Client: The target is a twin-arginine translocation signal domain-containing protein from an Acidobacteriota bacterium: MQPITRRKFSQIISAAGLAGTALLETMYAEMQDAGGISLESVRSFLALSGTKVQDDQIVSVQASLERALDSMKRIRDRTVPQNREPAVIFRVRR

The starting antibody Fv, numbered sequentially along each chain, is: VH: EVQLQQSGAELVKPGASVKLSCKASGYTFTDSVMHWVKQRPGRGLEWIGRINAGSGRIKYNLKFKSKATLTVDKPSSTAYMQLSSLTSEDSAVYYCARLLSPYYWILDYWGQGTTLTVSS VL: QAVVTQESALTTSPGETVTLTCRSSTGAKITDYAVNWVQEKPRHLFTGLIGGTSYRVPGVPARFSGSLIGNKAALTITGAQTEDEAIYFCALMDIEYVVFGGGTKLTVL

Consultant: Every verdict on binding comes from scoring a predicted interface, so structures and outcomes alike are computed, not measured.

Client: How does H:Pro102Trp + L:Ile95Met fare?

Consultant: It ranks higher than the start and becomes the parent. In CDR-H3, proline lies against target Glu66, Arg67 and Asp70. Tryptophan gives up Arg67 but adds Tyr28, Met31, Ile37 and Leu69, plus a backbone hydrogen bond to Gly35. The CDR-L3 methionine adds target Asp33. Covering hydrophobic surface with a large ring plausibly helps, though neither substitution is tested alone.

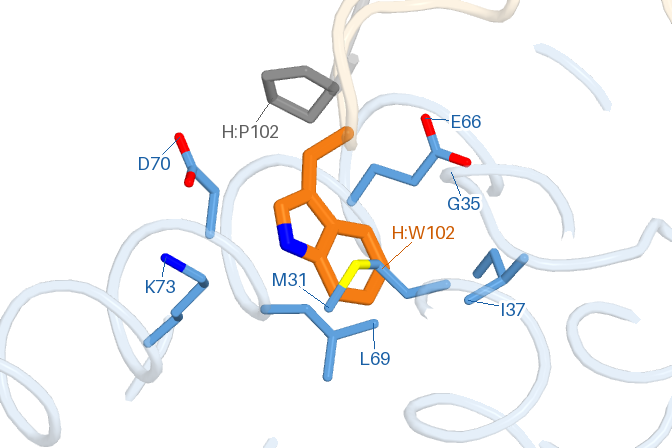
H:Pro102Trp, with the old side chain gray, the new one orange, and target residues including Met31, Ile37 and Leu69 blue. Here and below, any dashes link polar atoms that lie close in one sampled model; the text follows the consensus of the predictions, so the two can differ.

Client: What about L:Ala34Pro?

Consultant: It ranks about level with the parent, which stays. This CDR-L1 alanine has no consistent contact, whereas proline meets target Val59 and Gln62. However, the binder shifts and CDR-H2 loses hydrogen bonds to the target backbone at Met31 and Gln32, so gains and losses may cancel.

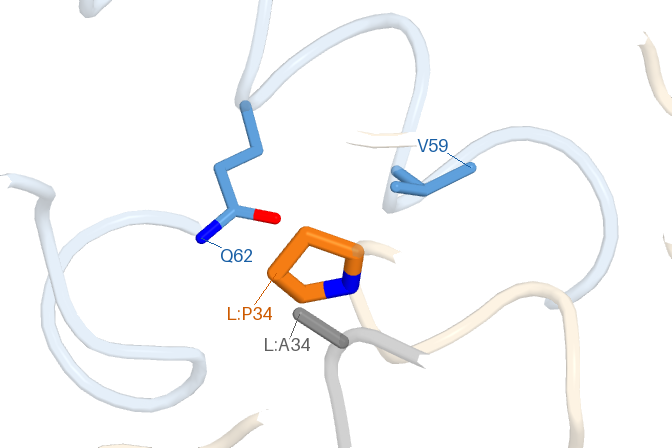
L:Ala34Pro beside target Val59 and Gln62.

Client: And H:Leu99Val + L:Asp32Glu?

Consultant: That mutant scores far below the parent. Leucine in CDR-H3 rests on target Gly35, which the shorter valine only grazes. The CDR-L1 glutamate keeps the salt bridge to target Arg43 and adds Leu39, but the binder moves and H:Asn52 loses its bond to target Met31. Either substitution could be responsible.

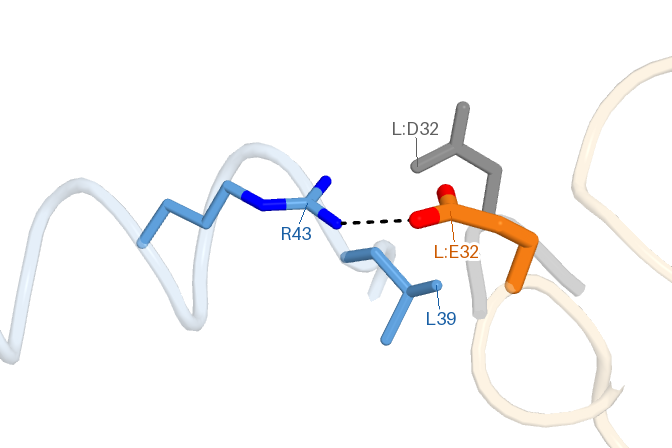
L:Asp32Glu with target Leu39 and Arg43.

Client: What does H:Ser101Lys + H:Tyr103Phe do?

Consultant: It ranks much lower. Within CDR-H3, lysine contacts target Gln32 where serine meets Gly35, and the aromatic ring stays peripheral. The complex rearranges, breaking the salt bridge from H:Arg50 to target Asp33. The long lysine may fit poorly here.

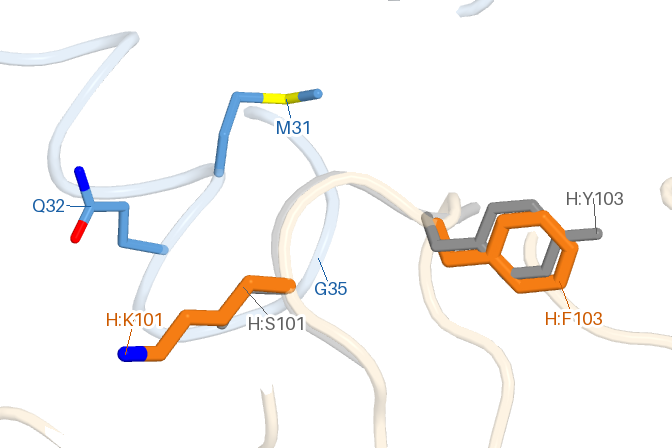
H:Ser101Lys + H:Tyr103Phe near target Met31, Gln32 and Gly35, with the parent overlaid on the new pose.

Client: And H:Tyr103Phe alone?

Consultant: It scores below the parent, though less severely, suggesting that lysine adds harm in the pair. Tyrosine only brushes target Glu66, and phenylalanine has no stable contact. The binder shifts and H:Asn52 loses contacts, but why the hydroxyl matters is unclear.

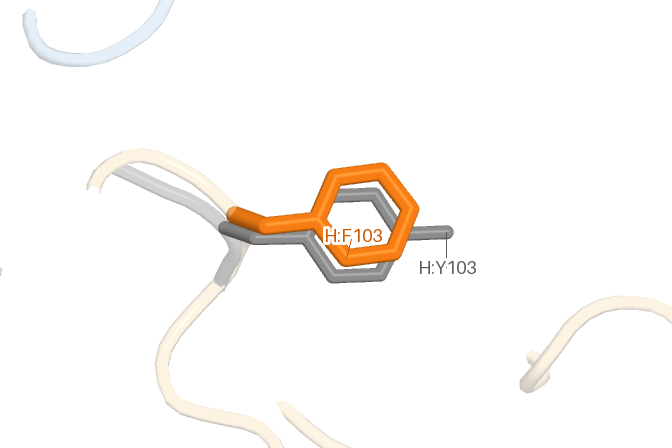
H:Tyr103Phe, with no target residue near enough to draw.

Client: How about H:Ser101Asn?

Consultant: This one ranks higher and is the new parent. Contact moves from target Gly35 to Met31, with no other contact gained or lost. The slightly longer side chain seems to reach the target helix without disturbing its neighbours.

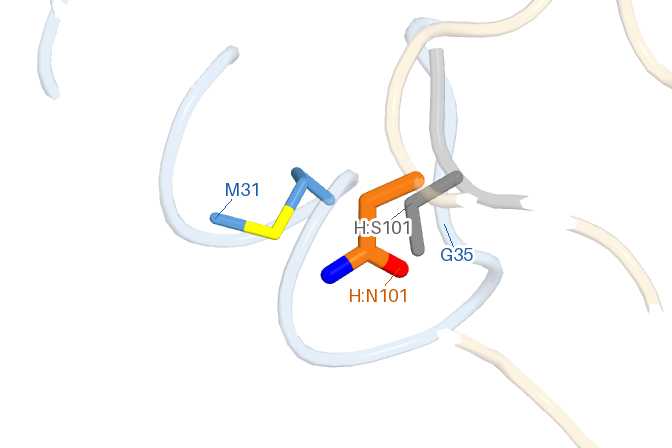
H:Ser101Asn with target Met31 and Gly35.

Client: What happens with H:Tyr104Ile + L:Tyr33Ile?

Consultant: It falls far below the parent. There, the CDR-H3 tyrosine lies against target Ala63 and Arg67 and hydrogen-bonds to Arg67, while the CDR-L1 tyrosine skims Leu39 and Val59. The mutant cannot be placed reliably on the target. Losing the better-engaged ring is a plausible cause, but it is not isolated.

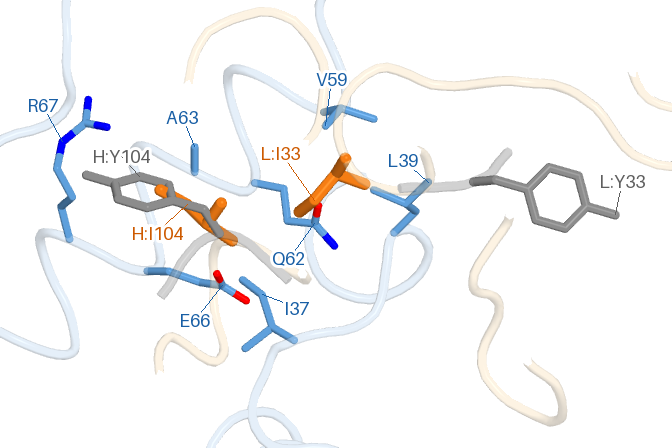
H:Tyr104Ile + L:Tyr33Ile laid onto the parent's pose, near target Leu39, Val59, Ala63 and Arg67.

Client: And H:Asn101Ile + H:Trp102Gly?

Consultant: The pair ranks lower. Isoleucine meets target Gly35 instead of Met31. Glycine preserves the backbone hydrogen bond to Gly35 but loses all the tryptophan's packing, including target Tyr28, Met31 and Leu69. That bond apparently cannot replace the buried surface, although isoleucine may share the blame.

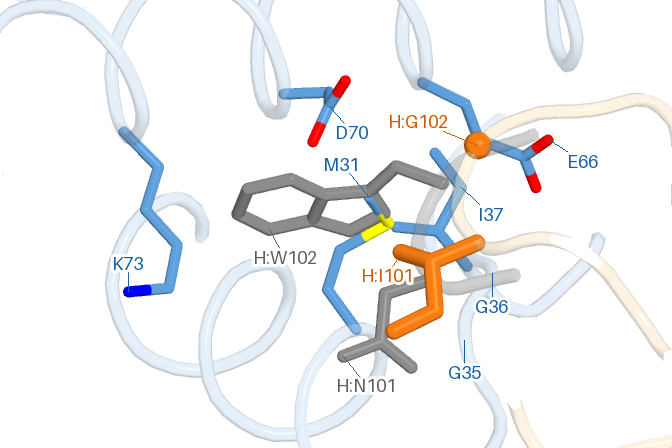
H:Asn101Ile + H:Trp102Gly among target Met31, Gly35, Glu66 and Asp70.

Client: Where does H:Ser55Asn + L:Thr31Lys + L:Asp32Glu + L:Ala34Gln land?

Consultant: Far below the parent. The light-chain positions largely keep their contacts, including target Asp55 and Arg43. In CDR-H2, however, asparagine loses serine's hydrogen bond to the target Gln32 backbone, and in the shifted complex H:Arg50 loses its salt bridge to Asp33. That points tentatively to disruption around CDR-H2.

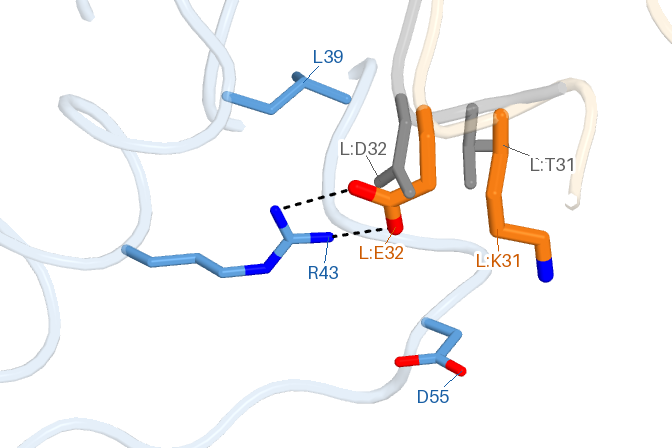
L:Thr31Lys + L:Asp32Glu near target Leu39, Arg43 and Asp55, with the parent overlaid on the new pose.

Client: What of H:Leu100Ser + L:Asp32Arg?

Consultant: It scores below the parent. Serine loses leucine's faint CDR-H3 contact with target Gly35. Arginine removes the salt bridge to target Arg43 and puts like charges near each other, which may drive the accompanying change of pose. H:Trp102 also loses target Tyr28.

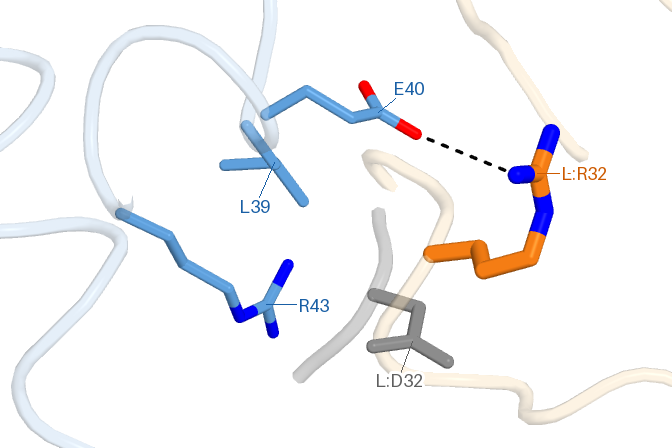
L:Asp32Arg with target Leu39, Glu40 and Arg43.

Client: How does H:Val33Phe do?

Consultant: It ranks far lower. This CDR-H1 valine sits just within reach of target Asp33, Ala34 and Gly35, and with phenylalanine no dependable arrangement is predicted. Probably the ring has no room: a light contact need not mean an empty pocket.

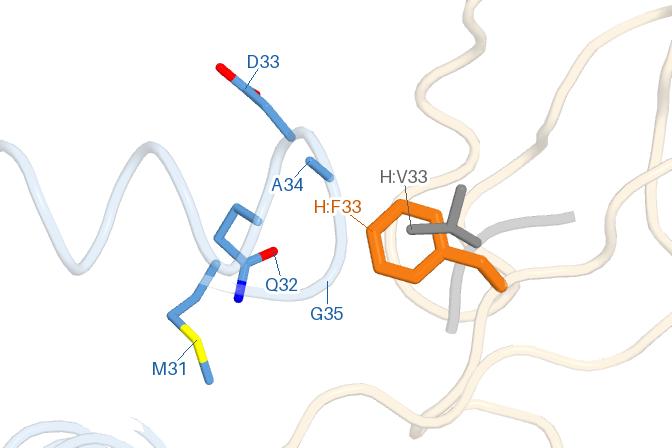
H:Val33Phe beside the target stretch from Met31 to Gly35.

Client: And H:Leu99Gln + L:Thr31Leu + L:Asp32Met + L:Ala34Pro?

Consultant: It scores above the parent and replaces it. Glutamine trades packing on target Gly35 for a hydrogen bond to the Ala34 backbone. In CDR-L1, leucine keeps target Asp55 and adds Asp56, methionine exchanges the Arg43 salt bridge for contact with Asp55 and Ile58, and proline settles against Val59 and Gln62. Broader packing along this helix may outweigh the lost charge pair. No single substitution earns the credit, and proline alone is neutral in an earlier parent.

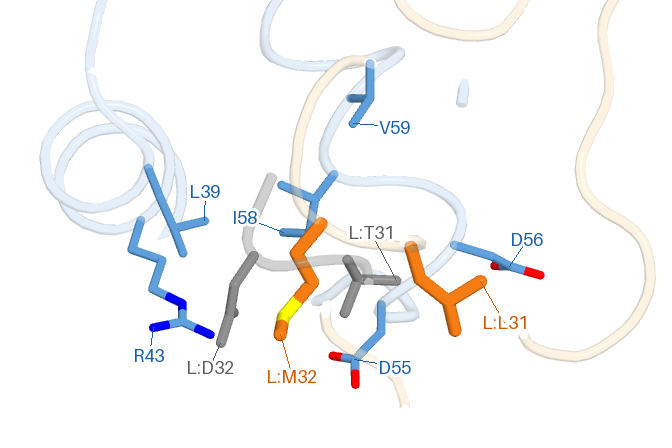
L:Thr31Leu + L:Asp32Met with target Arg43, Asp55, Asp56 and Ile58.

Client: What comes of H:Ser55Lys + H:Asn101Arg?

Consultant: A much lower rank. Lysine loses serine's hydrogen bond to target Gln32, and arginine lies against Gln32 and Gly35 instead of Met31. The bonds from H:Asn52 to target Met31 and from H:Trp102 to Gly35 also disappear. Long, charged side chains may prevent close approach to this backbone.

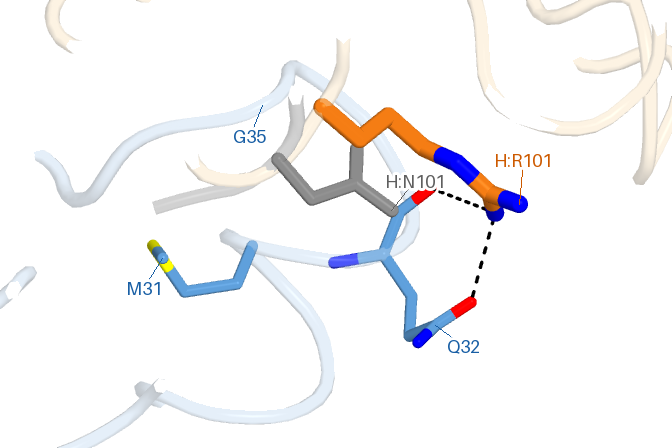
H:Asn101Arg near target Met31, Gln32 and Gly35.

Client: How about H:Ser55Thr + H:Leu100Tyr + H:Asn101Leu + H:Tyr104Phe?

Consultant: This mutant scores far below the parent. Threonine loses the bond to target Gln32, tyrosine finds no lasting partner, and leucine replaces packing on Met31 with glancing contacts. Phenylalanine leaves target Ala63 but gains Met31, Glu66 and a backbone bond to Gly35. Meanwhile H:Arg50 loses its hydrogen bond and salt bridge to target Asp33, so the new contacts apparently fail to compensate.

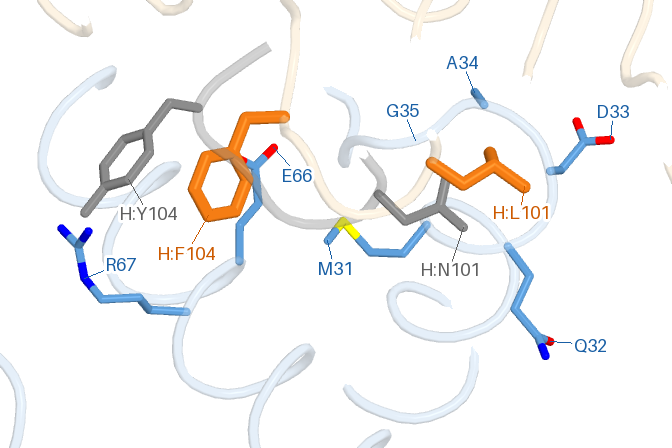
H:Asn101Leu + H:Tyr104Phe with target Met31 through Gly35, Glu66 and Arg67.

Client: And H:Trp105Ser?

Consultant: It ranks far lower. This CDR-H3 tryptophan covers target Ala34 and Gly36 and hydrogen-bonds to Glu66, while serine keeps none of that. CDR-H2 loses contacts too. The single substitution shows that the position matters, probably because a flat indole can lie close over small residues while donating a hydrogen bond.

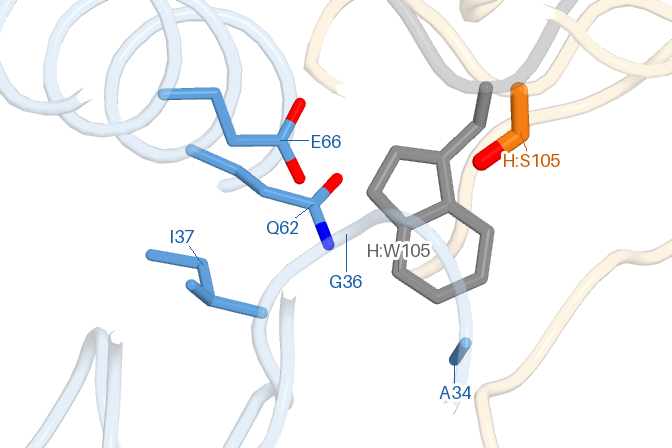
H:Trp105Ser beside target Ala34, Gly36 and Glu66.

Client: What does H:Ser55Leu + L:Pro34Trp give?

Consultant: It scores far below the parent, and no trustworthy placement emerges. Leucine lacks the hydroxyl that serine offers target Gln32, and tryptophan may be too bulky for proline's place against Val59 and Gln62. Both explanations are inferred from the parent's structure.

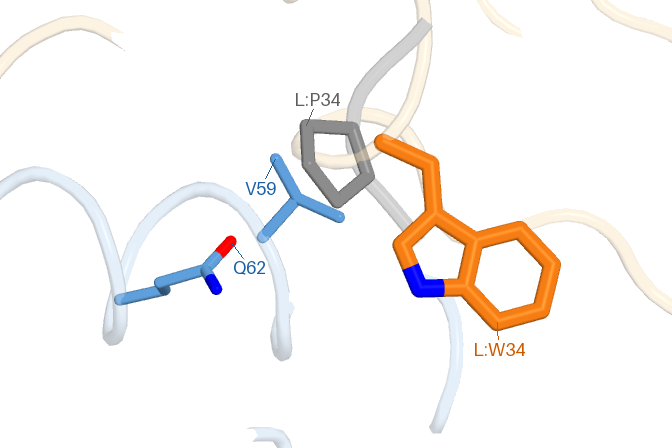
L:Pro34Trp laid onto the parent's pose, beside target Val59 and Gln62.

Client: And H:Arg57Pro + L:Leu31Ser?

Consultant: It ranks much lower. In CDR-H2, proline still touches target Asp33 but cannot form arginine's salt bridge, and it may strain the loop. Serine keeps target Asp56 but loses Asp55. A new salt bridge from L:Lys29 to target Asp55 evidently does not make up the difference.

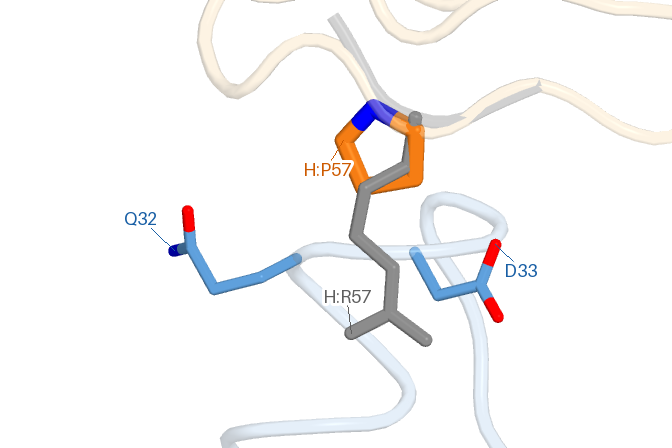
H:Arg57Pro near target Gln32 and Asp33, with the parent overlaid on the new pose.

Client: Which design is best overall?

Consultant: The one carrying H:Leu99Gln + H:Ser101Asn + H:Pro102Trp + L:Thr31Leu + L:Asp32Met + L:Ala34Pro + L:Ile95Met. It ranks far higher than the start, with a confidently predicted interface. Its sequence is: VH: EVQLQQSGAELVKPGASVKLSCKASGYTFTDSVMHWVKQRPGRGLEWIGRINAGSGRIKYNLKFKSKATLTVDKPSSTAYMQLSSLTSEDSAVYYCARQLNWYYWILDYWGQGTTLTVSS VL: QAVVTQESALTTSPGETVTLTCRSSTGAKILMYPVNWVQEKPRHLFTGLIGGTSYRVPGVPARFSGSLIGNKAALTITGAQTEDEAIYFCALMDMEYVVFGGGTKLTVL

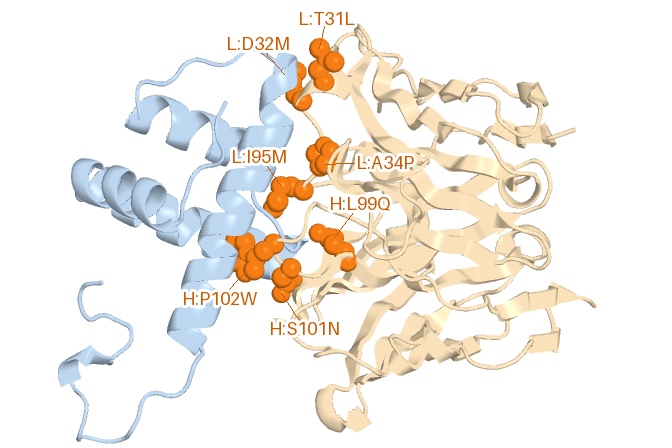
The whole final complex, with the target pale blue, the binder pale orange, and side chains that differ from the start as orange spheres.

Client: So what does this target want from a binder?

Consultant: The predictions favor large aromatics in CDR-H3. H:Trp102 spans the target helices bearing Met31 and Leu69, H:Trp105 covers Ala34 and Gly36, and H:Tyr104 lies against Ala63 and Arg67.

Around target Met31 to Ala34, they favor closely fitted polar groups: compact H:Asn52 and H:Ser55, along with H:Gln99, bonding to the backbone, H:Asn101 against Met31, and positive H:Arg50 and H:Arg57 pairing with Asp33.

From the light chain they favor mostly nonpolar packing, with L:Leu31, L:Met32 and L:Pro34 along the target helix from Asp55 to Gln62, and L:Met95 near Ala34. These improve the ranking only as parts of combined mutants, so their individual worth is uncertain.

The predictions argue against bulk at H:Val33, shrinking H:Trp105 and removing the H:Tyr103 hydroxyl. Mutants that replace H:Ser55 or put a long, positive side chain at H:Asn101 also rank far lower, though always alongside other substitutions. Overall, they favor adding packing while preserving the CDR-H2 hydrogen bonds and salt bridges.